# Side chains at the interface of a minibinder and a DUF2513 protein

The target was a DUF2513 domain-containing protein from Gammaproteobacteria.

Target sequence: MADIHIADFYKDVARIFAQLYLSFPRKITLFVEDISGPDSPDEFGLHCTRFQSCFSTMIWLAETGYIHYESTIRQEALDQVTLSHKGFTVLYSRLDMEELSGIAVDADKELPPSVQETYASSIYLVRQALKSGSSHAIEQVVQTLLRK

Starting minibinder, 89 residues: SREHMSESEIRAEEYEERAKRIRERLLKKLKEVGGDDPLAKKLYELYEKGAKYKEEALKVVKQLMKENKNSPKLKFYKKIKKALEQDIF

In silico complex, binder last:
């Protein structure tokens, strides 16, 4: 129970990275609901916990240097968002199979016979982990990226 | 001509309209819950004036929470305090 917010953090990081890589280097508006899923605000307009956690993840990524943004749109979105130099470099880099556990990503299963020459790119591994729906795979891929 | 704003600009406008409806609803609730309590009337006035008076409104709602410690109104004032802290005006 107490650690489910950490699993959500890694899912949100992966989704944010995938979205911003797709738009890079164009600056976009990054809406929290596009990452967290639908908000369920109360009658006071207070966002649900899942939404607030996702917004906090976006701010943490900016504070730790993975993304840039210019402003917020209330607590609904970050405006003028793109990957930082650090964020793009991490996502564009390649990870060899030694850097990932065999459990984290089934890259060999999804990649055809060029295995001997293949270093899976970080963004490919992020997308594969998200496609798998495995919280464990997502965590392992994202942890590896954030270590770099 | 049919020149569109971007989808993100349209979504931002929708969030602004939602915020206006929430503000109107909160002002009505402040009046309903507070009734004739002088501190509740002061909170309504400060909230109505907007973000400039946030810190004074926080002091008033904290006092209302103390006065209503054993009242069902406590839950309401706790929510107002959270809304003020998140700049929901």
């Amino acid at each position: 129970m107490a650690d489910i917010h950490i699993a959500d953090f890694y899912k949100d990081v992966a989704r944010i990275f995938a979205q911003l890589y797709l738009s890079f280097p164009r600056k976009i508006t990054l809406f929290v609901e596009d990452i967290s899923g639908p908000d369920s605000p109360d009658e006071f307009g207070l966002h649900c916990t899942r939404f607030q956690s996702c917004f906090s993840t976006m701010i943490w990524l900016a504070e730790t240097g993975y993304i840039h943004y210019e402003s917020t749109i209330r607590q609904e979105a970050l405006d003028q968002v793109t990957l930082s130099h650090k964020g793009f470099t991490v996502l564009y880099s390649r990870l060899d199979m030694e850097e990932l556990s065999g459990i984290a990503v089934d890259a060999d299963k999804e990649l055809p016979p060029s295995v001997q020459e293949t270093y899976a790119s970080s963004i490919y591994l992020v997308r594969q982990a998200l496609k798998s729906g495995s919280s464990h795979a997502i965590e392992q891929v994202v942890q590896t990226l954030l270590r770099k | 001509s049919r020149e569109h704003m971007s989808e993100s600009e349209i979504r931002a406008e929708e969030y602004e309209e939602r915020a206006k409806r929430i503000r109107e609803r909160l002002l009505k609730k402040l009046k309903e819950v507070g009734g004739d309590d002088p501190l509740a009337k002061k909170l309504y006035e400060l909230y109505e004036k907007g973000a400039k008076y946030k810190e004074e409104a926080l002091k008033v709602v904290k006092q209302l929470m103390k006065e209503n410690k054993n009242s069902p109104k406590l839950k309401f004032y706790k929510k107002i305090k959270k809304a003020l802290e998140q700049d929901i005006f």

The target's site had two main parts. One was a strand surface carrying T29, F31, I73 and E76, bordered by the acidic E33 and D34 and by R74 and Q75. The other was a loop from D42 to H47, where two acids preceded the hydrophobic F44 and L46. The binder laid helix 1 across both parts and helix 4 against the loop.

All structures and binding outcomes here were predicted by computation, and none was measured. Each variant was made from the running best, initially the starting design.

## Helix 1 and the target's aromatic residues

With S8L and L26R applied, predicted binding was greatly reduced. Binder S8 had rested on target F31, and binder L26 on target F44, but the variant could not be placed reliably. A charge against the F44 ring was a plausible cause, although the pair did not isolate it.

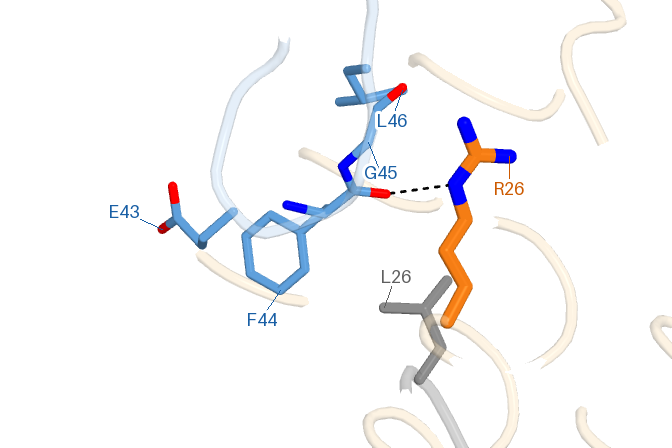
L26R near target E43, F44, G45 and L46, with the old side chain gray, the new one orange and target residues blue. Dashes in these pictures mark polar contacts in a single prediction; the description keeps to bonds found in a majority of the models.

A12V was predicted to be highly favorable for binding. The alanine in helix 1 had only grazed target F31, whereas valine nestled against both F31 and I73. Its extra methyl groups probably filled a hydrophobic gap, outweighing the loss of the salt bridge from binder E16 to target R74. This variant became the running best.

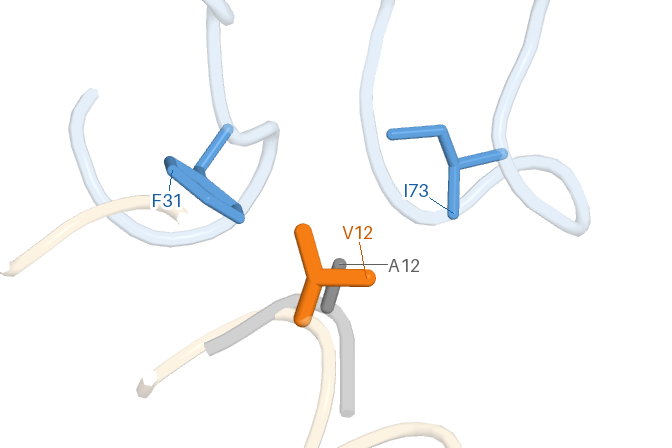
A12V beside target F31 and I73.

Introduced into this binder, S8W and R11F were a large setback for modelled binding. Both original residues had touched target F31, and R11 had also paired with target D34. No dependable binding arrangement emerged, perhaps because the rings crowded the surface, the salt bridge was removed, or both.

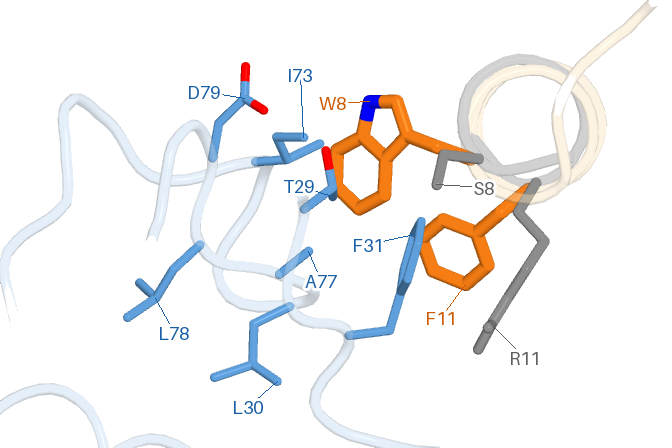
S8W and R11F laid onto the earlier design's pose, near target T29, F31 and I73.

## Helix 2, helix 4 and the charged borders

Next to the running best, the Y47M variant was predicted to bind about equally well. Neither side chain at this helix 2 position made lasting contact with the target. Contacts elsewhere shifted without apparent net benefit, and the substitution was not kept.

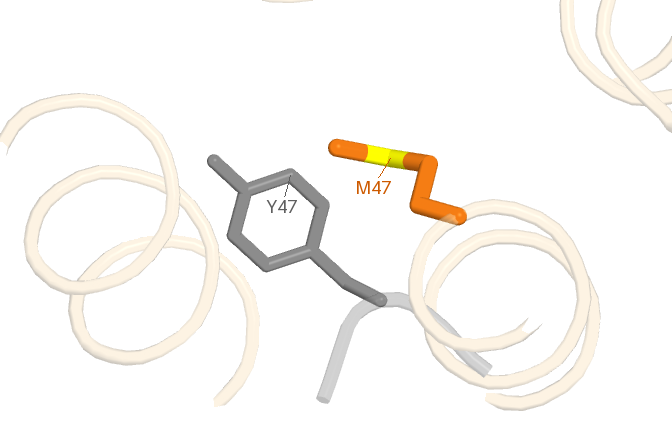
Y47M, with no target residue close enough to be drawn.

Modelling K79D with K82V suggested much poorer binding. In helix 4, K79 had formed a salt bridge with target D42, so aspartate put like charges together, while V82 still lay against target L46. Repulsion was a likely contributor, though binder I80 and Q86 also lost contacts and neither substitution was tested alone.

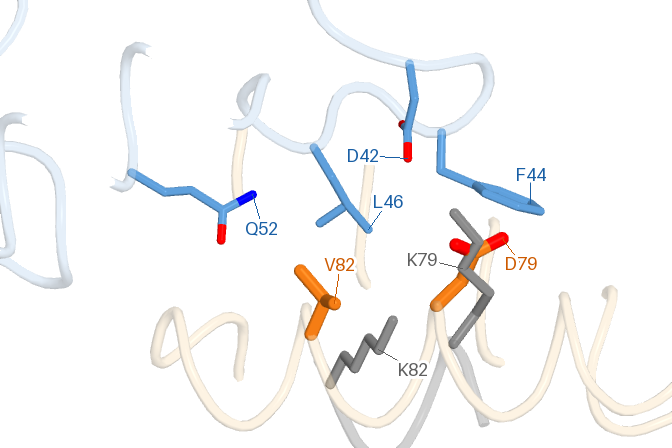
K79D and K82V with target D42, F44, L46 and Q52.

With R11H applied, binding was presumably much weaker. Histidine stayed against target F31 but lost the salt bridge to target D34. A new pairing of binder R18 with target E33 did not make up for it, which suggested that this acidic border called for arginine's reach and charge at position 11.

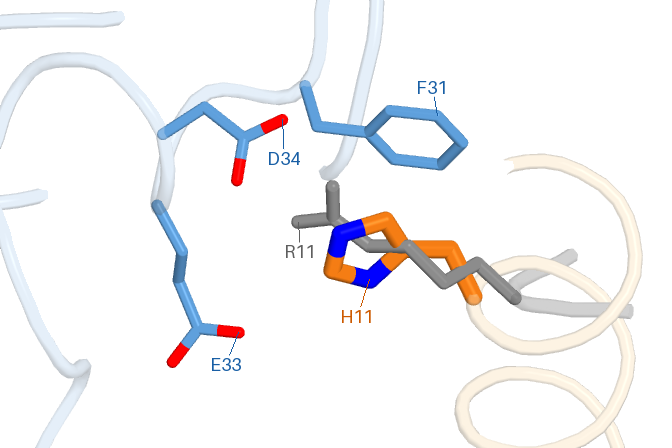
R11H beside target F31, E33 and D34.

## Around target F44 and R74

L26H with F76D was computed to be unfavorable for binding. Both positions still touched target F44, and histidine added a hydrogen bond to its backbone, but binder V12, I22 and R25 each lost a contact. Polar groups probably made a poorer seat for the ring than leucine and phenylalanine had.

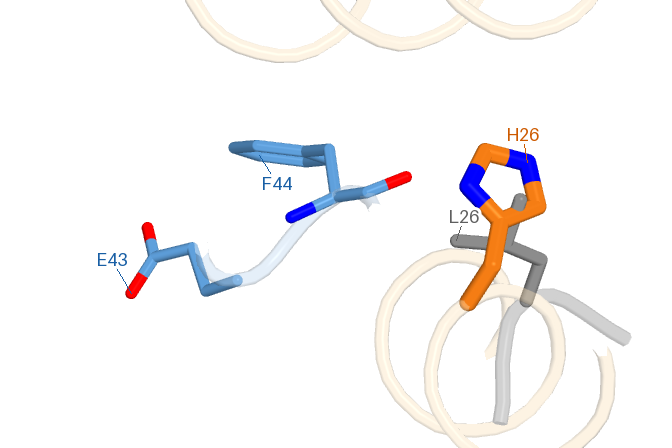
L26H beside target E43 and F44.

Introduced into helix 1, A19Q was a predicted setback. Glutamine leaned on target R74 as alanine had, and binder E16 regained its salt bridge to that arginine. The contacts did not explain the decline.

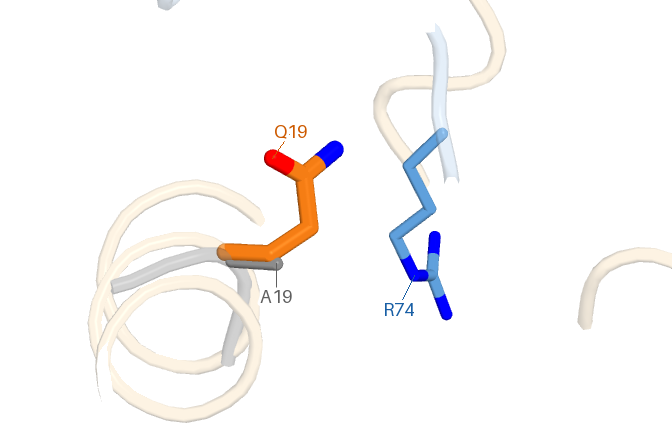
A19Q beside target R74.

Compared with the running best, the variant with S8L and K79I was expected to bind about as well, and it was not kept. Leucine reached target T29 as well as F31, while isoleucine stayed on target F44 but gave up the bridge to D42. That bridge therefore seemed dispensable, unless the leucine compensated. The tolerance of S8L here also cast suspicion on L26R in the earlier pair.

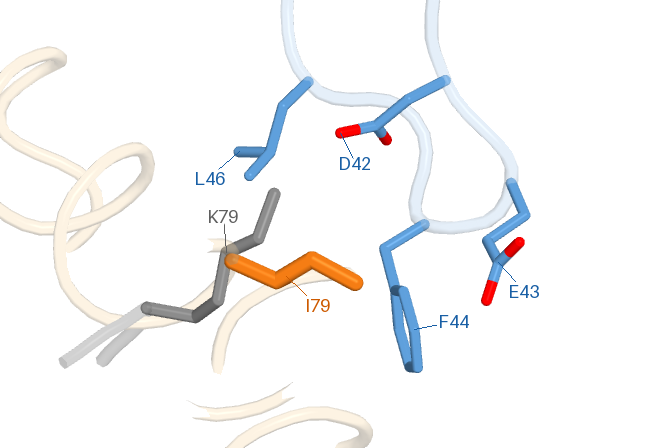
K79I with target D42, E43, F44 and L46.

## The rim at target R74 and Q75

Modelling E85D suggested poorer binding. Both acids, near the end of helix 4, only brushed target Q75, so the contacts offered no explanation. Aspartate's lower preference for helices may have mattered.

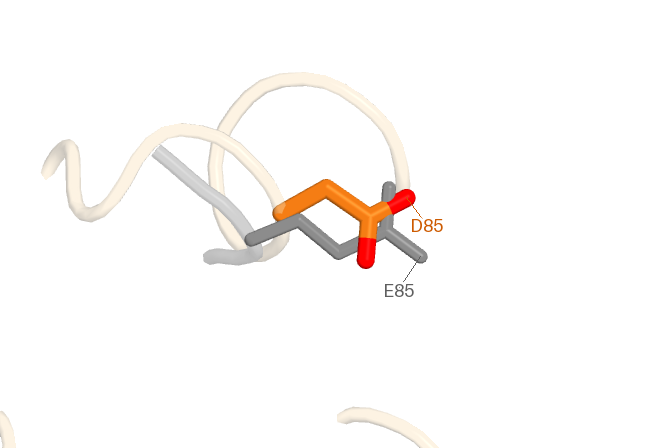
E85D, with no target residue near enough to be drawn.

With E16R applied, binding was presumably maintained. The glutamate in helix 1 had scarcely reached target R74 in the running best, and arginine found no stable partner. Binder R11 and R18 gained salt bridges to target E33 and E76, respectively, without evident benefit, and E16 was retained.

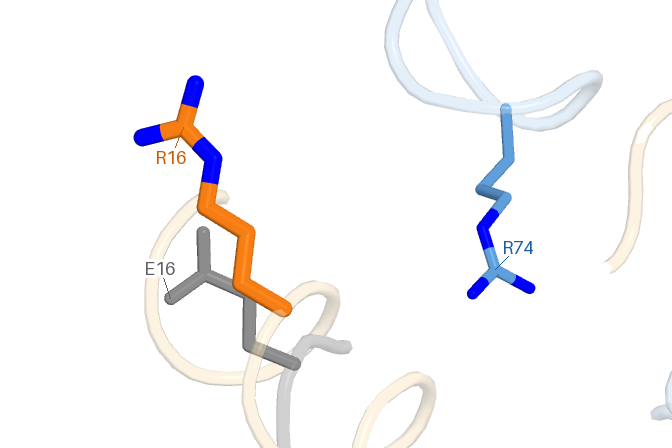
E16R near target R74.

F89L was predicted to be unfavorable for binding. The binder's terminal phenylalanine had lightly touched target R74, whereas leucine held no steady contact, and binder Q86 came away from target L46. The ring may have helped position the end of the chain.

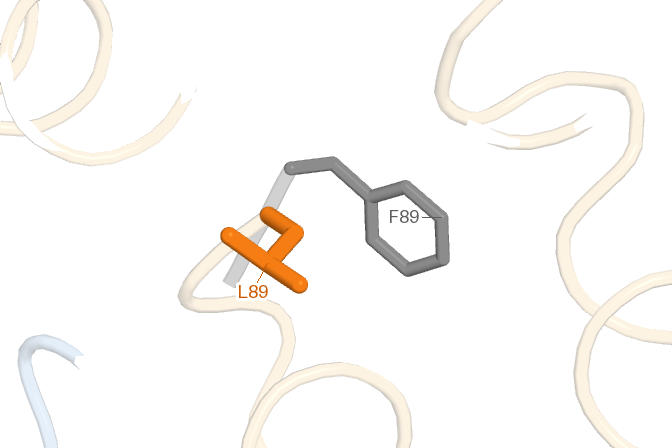
F89L, with no target residue within drawing distance.

## The backbone of the target loop

Placed in this binder, R25E was a setback for computed binding. From helix 1, arginine had lain against target E43 and hydrogen-bonded to its backbone. Glutamate kept neither contact, probably because it could not donate that bond and carried the same charge as the loop.

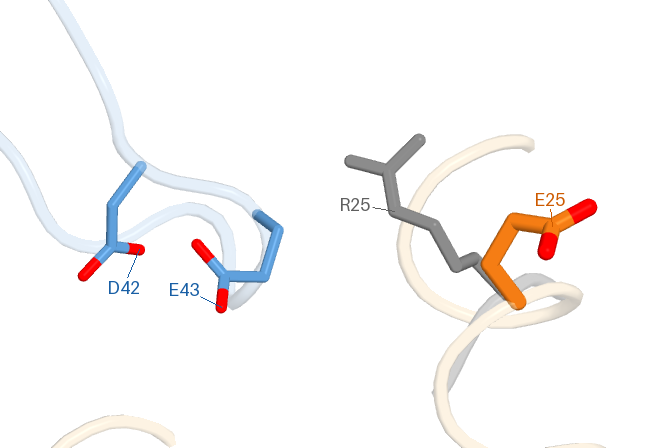
R25E near target D42 and E43.

Next to the running best, the variant with R25P and I80L was predicted to bind far worse. The original residues had met target E43 and F44, respectively, but the variant had no reliable placement. Proline removed the arginine's hydrogen-bond donors and may have distorted helix 1, although a cost from I80L could not be excluded.

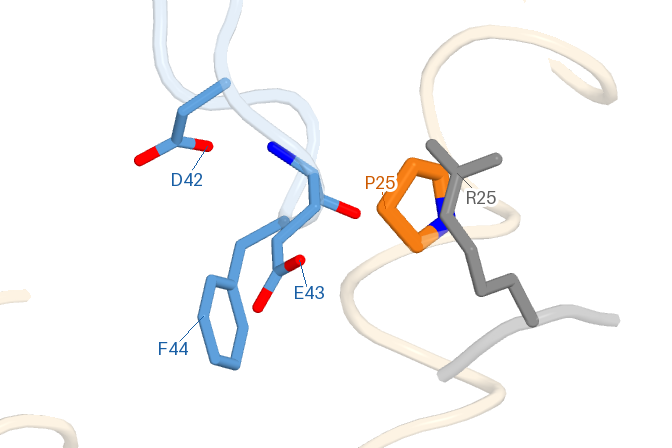
R25P laid onto the earlier design's pose, near target D42, E43 and F44.

## The strand surface and its edges

Modelling S8F suggested poorer binding. Phenylalanine covered target T29 as well as F31, which serine had already touched. Leucine had reached the same residues in a neutral variant, so the contacts alone did not account for the loss, and the rigid ring may simply have fitted less comfortably.

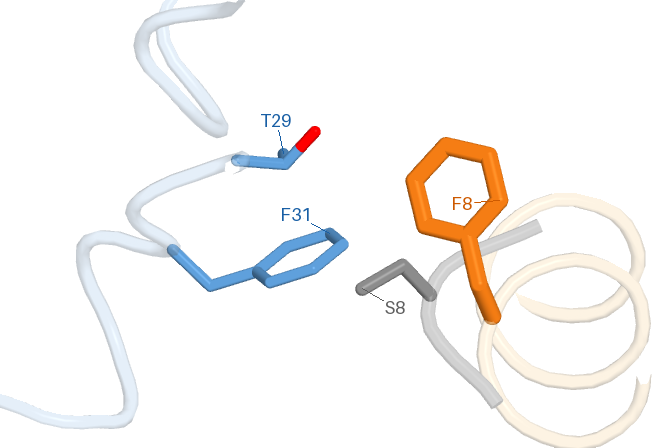
S8F beside target T29 and F31.

With Y15A and E85N applied, binding was presumably enhanced. In helix 1, alanine kept the tyrosine's contact with target E76 but gave up target F31 and a hydrogen bond to E33. In helix 4, N85 turned a glancing contact with target Q75 into a backbone hydrogen bond. Binder E16 and R18 formed salt bridges with target R74 and E76, while some packing on the target loop was lost. The binder may have settled into a better polar fit, but neither substitution could be credited alone. Both joined A12V in the running best.

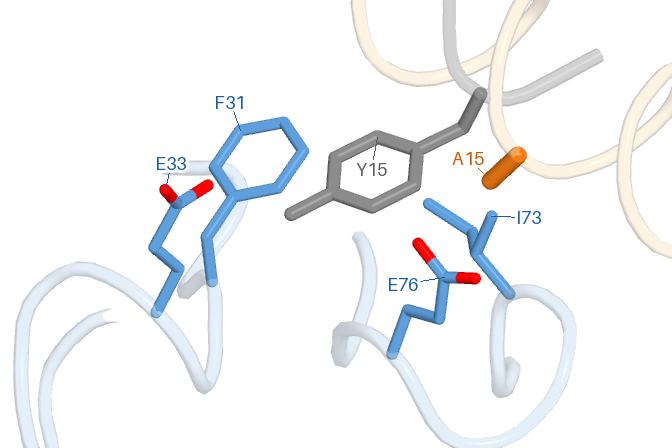
Y15A with target F31, E33, I73 and E76.

S8V was predicted to be neutral for binding. Serine's hydrogen bond to target T29, present in the new running best, gave way to nonpolar contact with T29 and F31, while binder V12 lost touch with that ring. The exchange appeared even, and serine stayed.

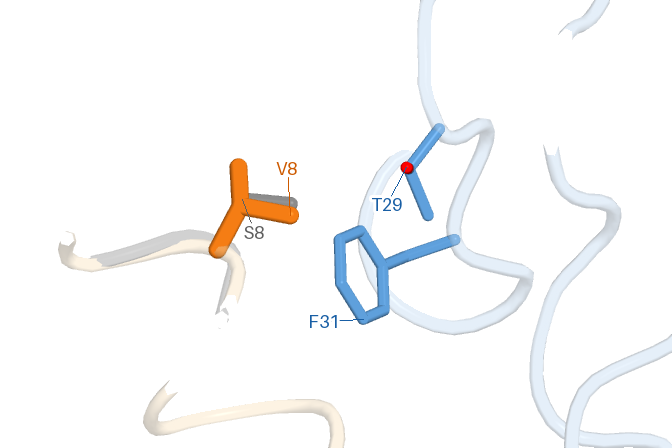
S8V beside target T29 and F31.

## Helix 1 at target E43 and F44

Introduced together, R25Y and L26E were a large setback for predicted binding. Arginine had hydrogen-bonded to the backbone of target E43 and F44, whereas tyrosine engaged only E43. Glutamate still touched target F44, but set a negative charge beside a hydrophobic ring in an acidic loop. Either change could have contributed, and binder K82 and D87 also lost hydrogen bonds.

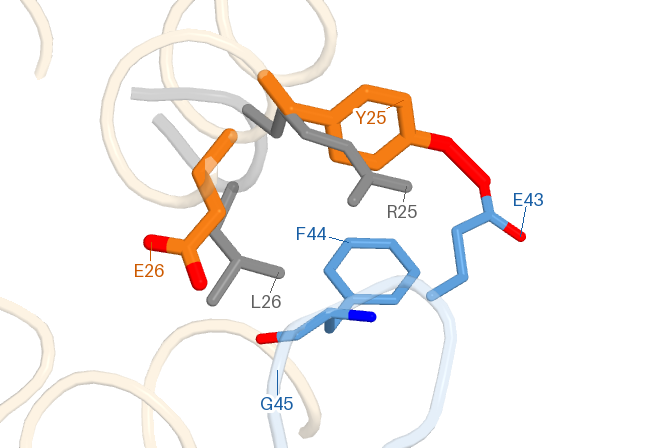
R25Y and L26E with target E43, F44 and G45.

## The whole interface

The overall best design carried A12V, Y15A and E85N. It was predicted to bind far better than the start, with a confidently modelled interface.

Final sequence: SREHMSESEIRVEEAEERAKRIRERLLKKLKEVGGDDPLAKKLYELYEKGAKYKEEALKVVKQLMKENKNSPKLKFYKKIKKALNQDIF

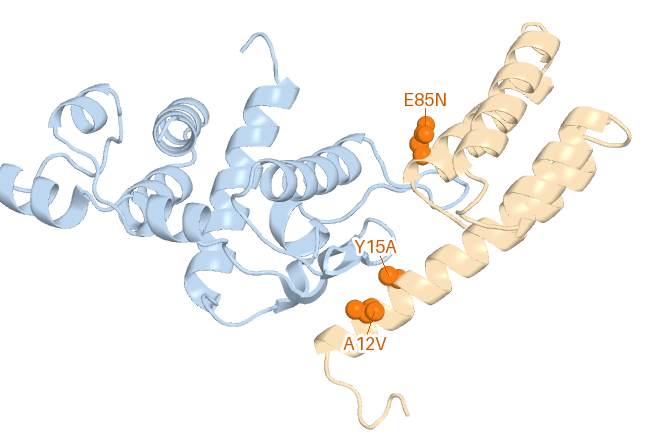
The final complex, with the target pale blue, the binder pale orange and side chains that differ from the start as orange spheres.

On the strand surface, the predictions favored a compact hydrophobic side chain at binder position 12, against target F31 and I73, and arginine at position 11, reaching target E33 and D34. They favored alanine at binder position 15 and asparagine at 85 as a pair, and preferred alanine to glutamine at 19 and phenylalanine to leucine at 89.

At the target loop, they favored hydrophobic binder residues L26 and F76 around target F44, with binder R25 donating hydrogen bonds to the backbone. Binder positions 16 and 47 tolerated the substitutions tried, and position 8 accepted serine or an aliphatic residue. The predictions argued against aromatic rings at position 8, polar replacements at 26, proline at 25 and acidic side chains facing the target's D42 to F44 stretch.